# Substitutions in a minibinder against Endonuclease I

Target, Endonuclease I from Alphaproteobacteria (possibly a single domain): MASTSKPRRKAVTWRSGLEEANMRDLDERGVPYRYEEVKVRYHKPATDHTYTPDLILKNGIIVETKGIFDVDDRKKHELIKAQHPGLDIRFVFSRSKSPIRKGSKTTYADWCTKRSIPFADKLIPQSWVDEPNDPSRHKALANAAA

Starting binder, 86 residues: QEPTADEVFEIMKEAVEKFLKGEIDNASLLMAFIELLEAVYDSPFGNVVEQALQEVASILRAGSKKQKEEFEKLLKKMEKELREAQ

The site centred on a target helix running through Lys75, Leu79 and Ala82. His43, Lys44 and Pro45 lay at one end, and a basic region including Arg74, Arg101, Lys114 and Arg115 lay at the other. The binder faced this surface with helices 2 and 3 and the loop between them. All structures and binding effects described here were computed, not measured.

## Step 1: Glu50Ile

Binder Glu50, on helix 3, rested against target Lys114 and formed a salt bridge with Arg115. The predicted binding outlook for Glu50Ile was positive, and the variant became the running best. Ile50 kept the Lys114 contact without the bridge, while binder Asp42 gained hydrogen bonds to the target backbone at Lys105 and Thr106. A nonpolar side chain probably suited the lysine's hydrocarbon stem.

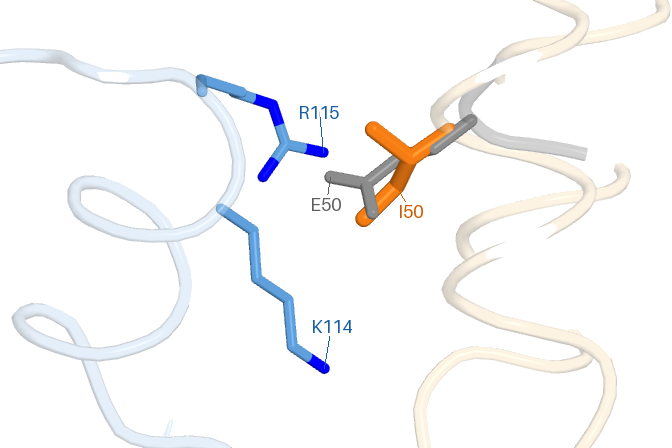
Glu50Ile, with the old side chain gray, the new one orange, and target Lys114 and Arg115 blue. Only one of the repeated predictions is pictured each time, with dashes for its possible hydrogen bonds; the text counts only contacts that most of the models share.

## Step 2: Tyr41Arg, Leu53Ala, Arg61Met

Tyr41, in the binder's loop, hydrogen-bonded to target Trp111 and Arg115. On helix 3, Leu53 grazed target Glu78, and Arg61 hydrogen-bonded to the backbone of target Ala82. The variant was predicted to associate far less readily than the running best and was dropped. No reliable complex emerged. Arginine at 41 may have been repelled by the basic region, but the three substitutions could not be separated.

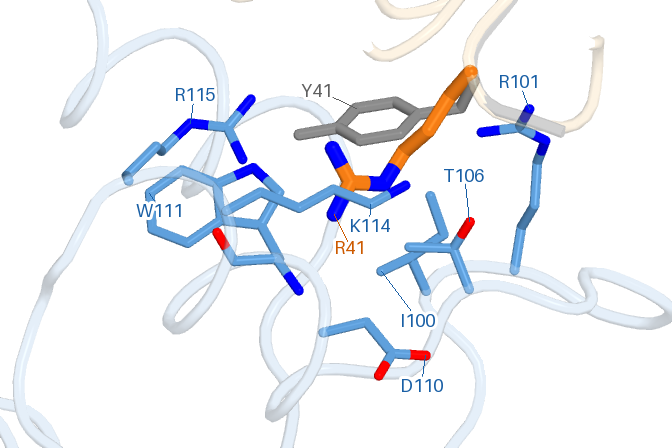
Tyr41Arg laid onto the earlier pose, near target Trp111, Lys114 and Arg115.

## Step 3: Ala57Gly

Binder Ala57, on helix 3, sat against target Ala82. With Ala57Gly, predicted binding weakened sharply, so alanine stayed. The binder could no longer be placed with confidence. Glycine removed the contacting methyl group and probably also made the helix less stable.

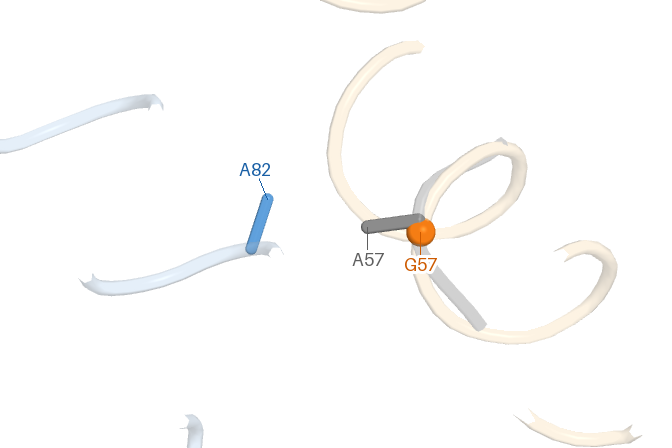
Ala57Gly laid onto the earlier pose, opposite target Ala82.

## Step 4: Ala27Phe, Glu35Tyr, Leu37Tyr

On binder helix 2, Ala27 touched target His43, Lys44 and Pro45, Glu35 paired with target Lys75, and Leu37 brushed target Glu78 and Arg115. The computed binding outlook was strongly negative, and the variant was discarded. Its bound position was uncertain. Crowding by the new rings and loss of the salt bridge were both plausible causes.

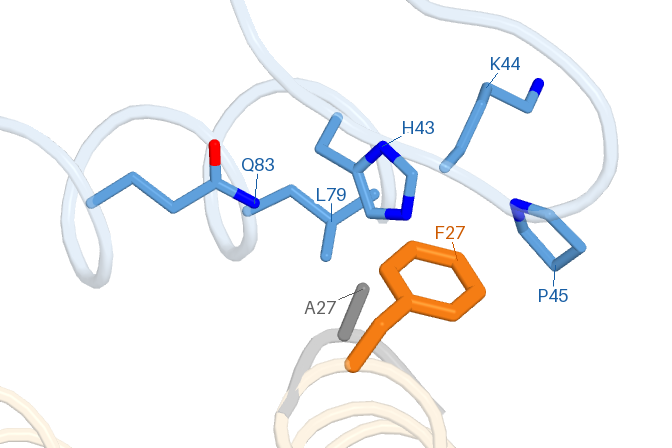
Ala27Phe beside target His43, Lys44 and Pro45.

## Step 5: Ala57Arg

Arginine replaced binder Ala57, whose methyl group met target Ala82. This variant was expected to associate much less readily than the running best and was not kept. It had no dependable pose. A long, charged side chain probably fitted poorly where the two helices approached so closely.

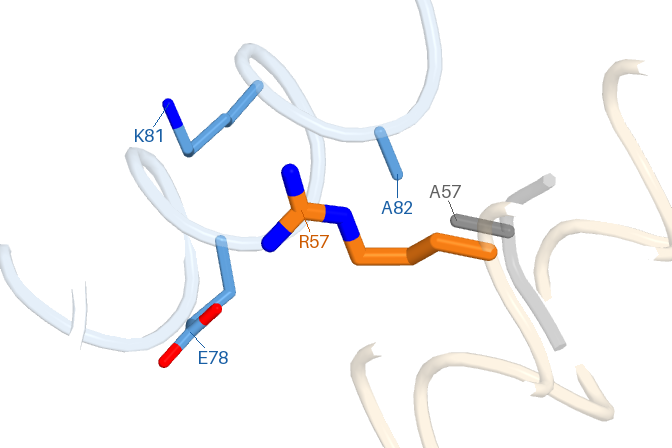
Ala57Arg with target Glu78, Lys81 and Ala82.

## Step 6: Asp42Leu, Asn47Glu

Asp42, in the binder's loop, hydrogen-bonded to target Ser104, Lys105 and Thr106, while Asn47 on helix 3 just reached target Lys114. With both substitutions, modelled binding fell steeply, and neither was retained. No clear interface remained. Leucine's side chain cannot accept hydrogen bonds, a likely cause, although Asn47Glu may have contributed.

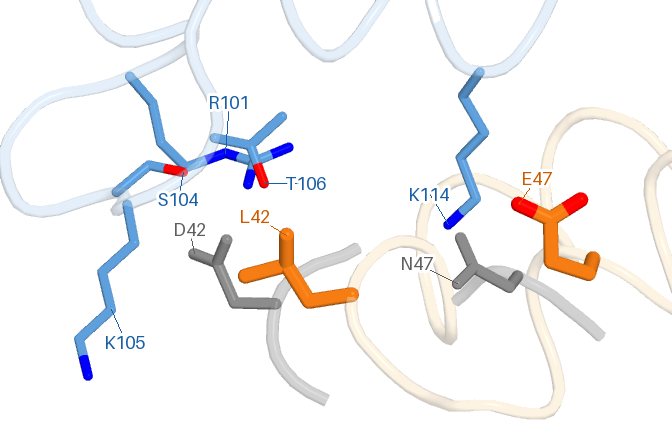
Asp42Leu and Asn47Glu near target Ser104, Lys105, Thr106 and Lys114.

## Step 7: Met31Phe, Ala57Ile

Binder Met31, on helix 2, lay against target Pro45 and Leu79, and binder Ala57 against target Ala82. The predicted binding outlook was very poor, leaving the running best unchanged. The complex could not be modelled reliably. Either bulkier side chain might have pushed the surfaces apart.

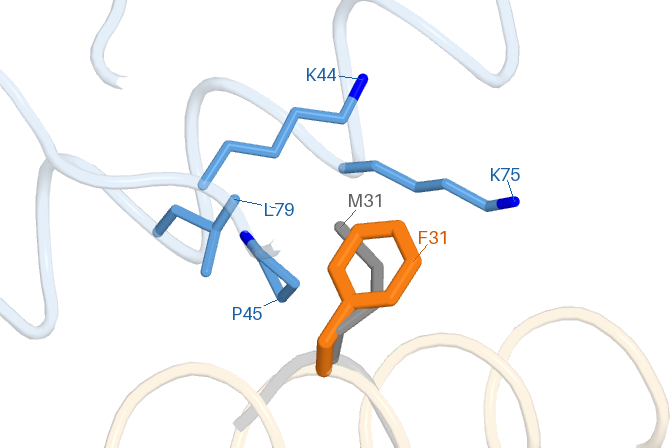
Met31Phe among target Pro45, Lys75 and Leu79.

## Step 8: Ser28Phe, Arg61Leu

Binder Ser28, on helix 2, skimmed target Pro45. Binder Arg61 touched target Pro85 and hydrogen-bonded to the Ala82 backbone. The variant was predicted to associate about as readily as the running best, which stayed in place. Phe28 settled against target Pro45, and Leu61 against target Gln83 and Pro85. Added nonpolar contact may have offset the lost hydrogen bond.

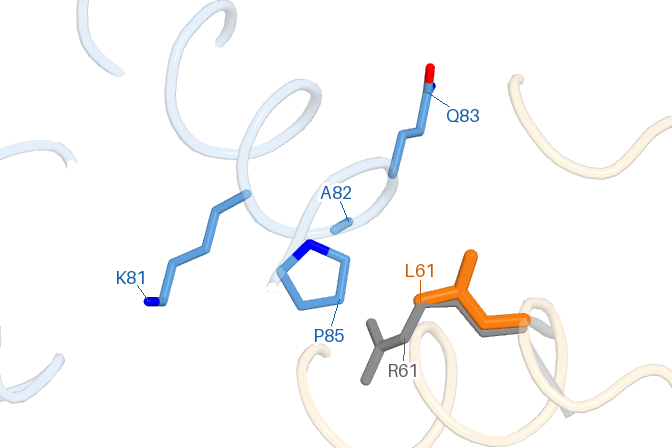
Arg61Leu near target Ala82, Gln83 and Pro85.

## Step 9: Ala27Met, Asp42Ala

Binder Ala27 lay along target His43 to Pro45, and binder Asp42 held the target loop from Ser104 to Thr106. With Ala27Met and Asp42Ala, predicted binding weakened greatly, and the pair was dropped. No trustworthy pose was found. Lost hydrogen bonds at 42, extra bulk at 27, or both could have been responsible.

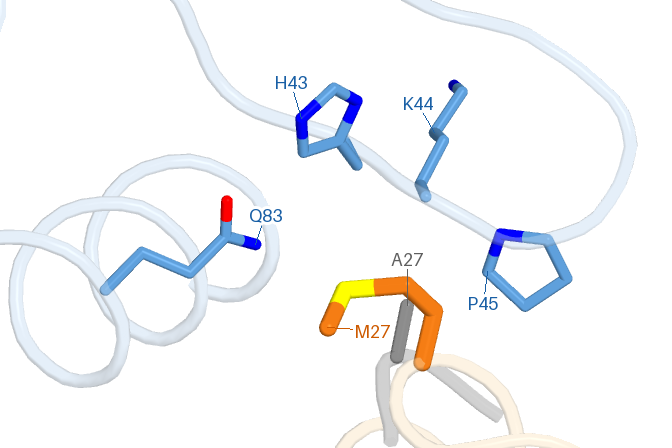
Ala27Met beside target His43, Lys44, Pro45 and Gln83.

## Step 10: Ala57Leu

Leucine took the place of binder Ala57 against target Ala82. The computed binding outlook was strongly negative, so alanine remained. The variant lacked a well-defined bound position. Because leucine is nonpolar and favors helices, its size was the likeliest problem.

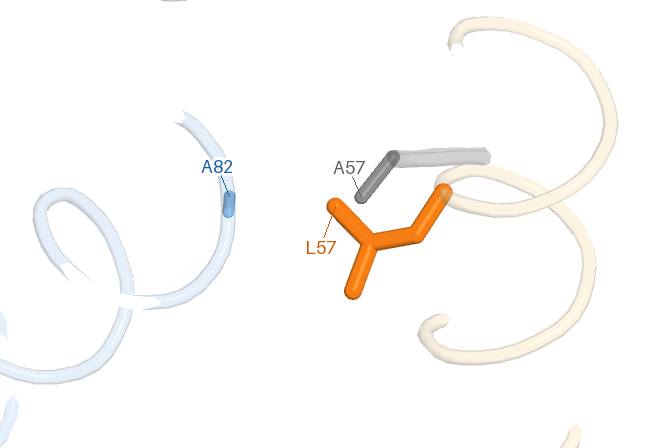
Ala57Leu opposite target Ala82.

## Step 11: Asp42Glu

Binder Asp42, hydrogen-bonded to target Ser104, Lys105 and Thr106, was lengthened by one methylene group. The variant was expected to associate less readily than the running best and was set aside. Glu42 still bonded to Ser104 and Thr106 but lost Lys105, and binder Tyr41 lost its hydrogen bond to target Trp111. Since the charge was unchanged, aspartate's shorter reach apparently mattered.

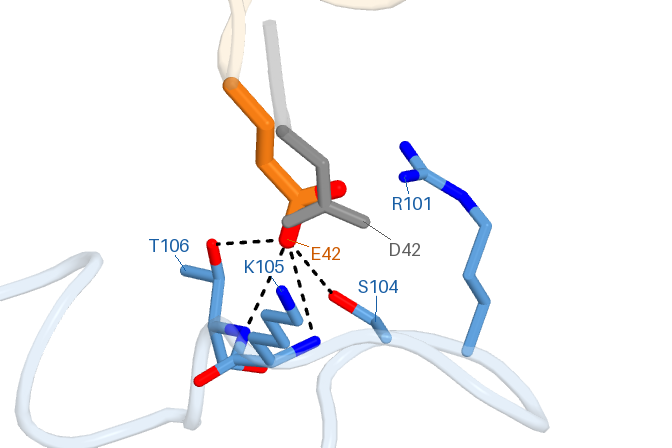
Asp42Glu with target Arg101, Ser104, Lys105 and Thr106.

## Step 12: Tyr41Glu, Ile50Leu

Binder Tyr41 lay against target Ile100, Thr106, Trp111 and Arg115, and binder Ile50 touched target Lys114. With Tyr41Glu and Ile50Leu, predicted binding improved greatly, giving a new running best.

Glu41 gave up Trp111 but formed salt bridges with target Lys114 and Arg115, plus a backbone hydrogen bond to Lys114. Leu50 touched both basic residues, and binder Asp42 gained a salt bridge to target Arg101. Better charge matching probably helped, though neither substitution was tested alone.

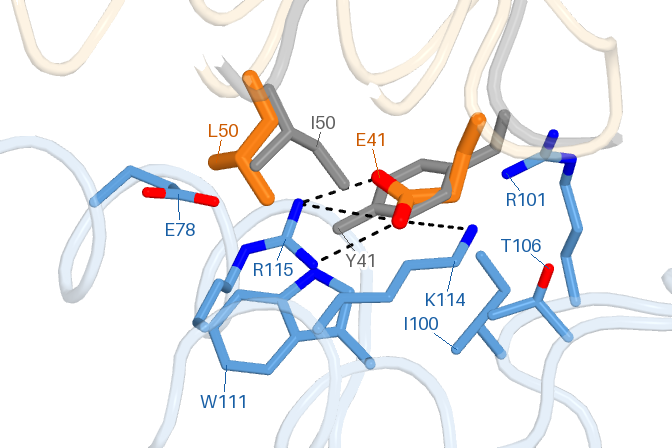
Tyr41Glu and Ile50Leu near target Ile100, Trp111, Lys114 and Arg115.

## Step 13: Ile34Tyr, Asp42Tyr

Binder Ile34, on helix 2, nestled among target Lys75, Glu78 and Leu79, while binder Asp42 engaged target Arg101 and Ser104 to Thr106. The predicted binding outlook was far worse, and the variant was discarded. No convincing complex was obtained. A ring at 34 may have crowded the helix contact, and one at 42 may have disrupted the polar network.

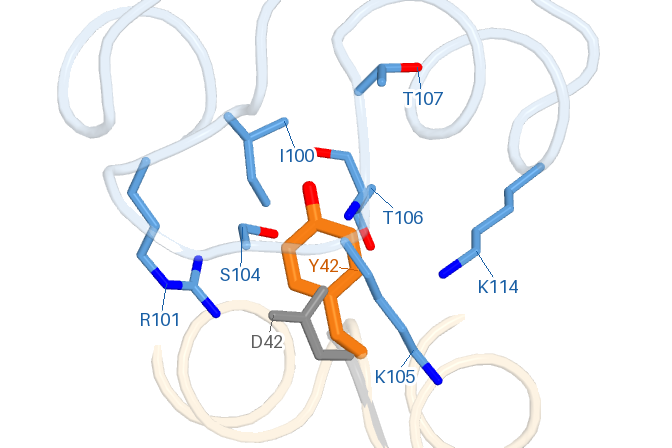
Asp42Tyr laid onto the earlier pose, near target Arg101, Ser104, Lys105 and Thr106.

## Step 14: Leu30Phe, Asn47Tyr, Arg61Pro

Binder Leu30, on helix 2, touched target Leu79 and Ala82. On helix 3, Asn47 grazed target Lys114, and Arg61 met target Ala82 and Pro85. The variant was predicted to associate less readily than the running best and was not kept. Phe30 added a contact with target Gln83, but neither Tyr47 nor Pro61 engaged the target consistently. Proline may also have distorted helix 3, although its effect was not isolated.

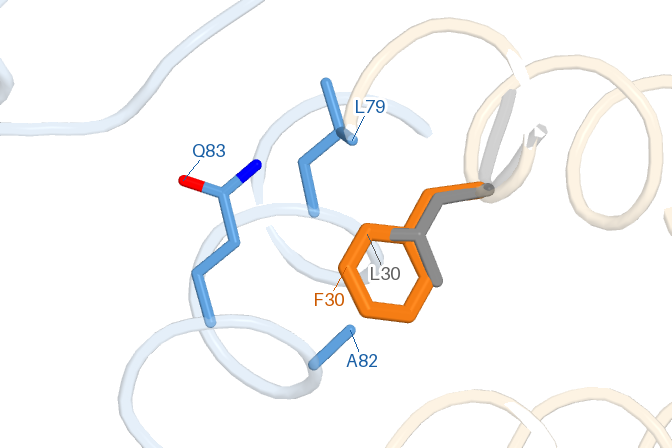
Leu30Phe with target Leu79, Ala82 and Gln83.

## Step 15: Ala57Val

Valine replaced binder Ala57 at its contact with target Ala82. With Ala57Val, modelled binding weakened, and alanine was retained. Val57 still touched Ala82, but binder Arg61 lost its hydrogen bond there, and binder Ala27 lost target Lys44 and Pro45. Even this modest added bulk seemed to nudge that end of the binder away.

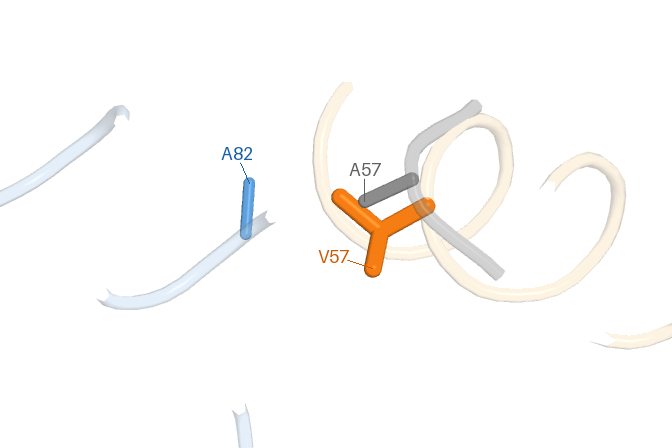
Ala57Val opposite target Ala82.

## Step 16: Glu35Asp, Glu38Asp, Leu50Ile

On binder helix 2, Glu35 formed a salt bridge with target Lys75, and Glu38 with target Arg74 and Arg101. Binder Leu50 rested on target Lys114 and Arg115. The computed binding outlook was positive, and all three substitutions were carried forward.

Both aspartates preserved the bridges and Ile50 kept the same partners, while binder Asp42 lost its bridge to target Arg101. These contacts did not explain the gain. Shorter acids may give up less flexibility on binding, but no single substitution could be credited.

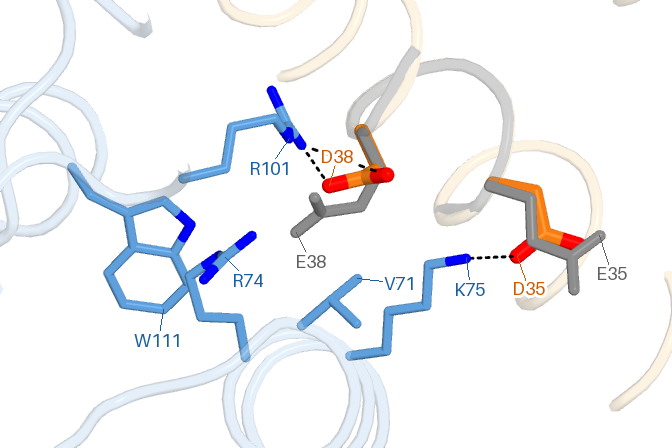
Glu38Asp and Glu35Asp near target Arg74, Lys75 and Arg101.

## The final design

The best design overall came from step 16 and was predicted to bind far better than the start. It differed by Glu35Asp, Glu38Asp, Tyr41Glu and Glu50Ile.

Final binder: QEPTADEVFEIMKEAVEKFLKGEIDNASLLMAFIDLLDAVEDSPFGNVVIQALQEVASILRAGSKKQKEEFEKLLKKMEKELREAQ

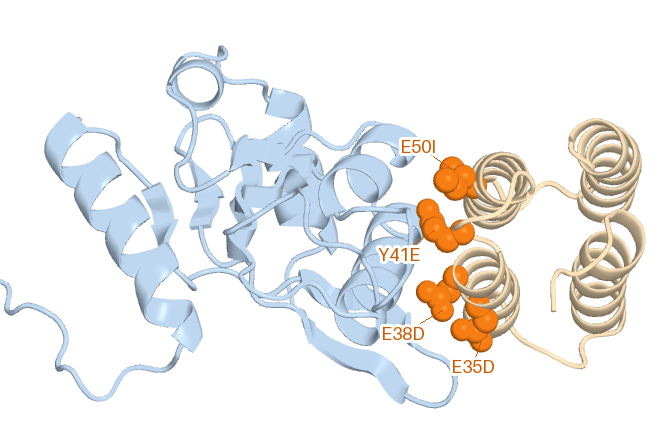
The final complex, with the target pale blue, the binder pale orange, and side chains that differ from the start as orange spheres.

## What this target wants from a binder

The predictions favored acids facing the target's basic residues: binder Asp35 at Lys75, Asp38 at Arg74 and Arg101, and Glu41 at Lys114 and Arg115. Binder position 42 did best with aspartate against the target's Ser104 to Thr106 loop, where even glutamate fell short. Position 50, despite its basic neighbors, preferred isoleucine to glutamate and also accommodated leucine.

Nonpolar binder residues Ala27, Leu30, Met31, Ile34 and Ala57 carried most of the remaining interface. Position 57 favored alanine over every smaller or larger replacement tried. Variants with more bulk at 27, 30, 31 or 34 also fared worse, though always alongside other substitutions. Positions 28 and 61 tolerated a paired change to phenylalanine and leucine. Overall, the predictions argued against crowding the close helix contacts or replacing Asp42 and, more tentatively, against arginine at 41 or proline in helix 3.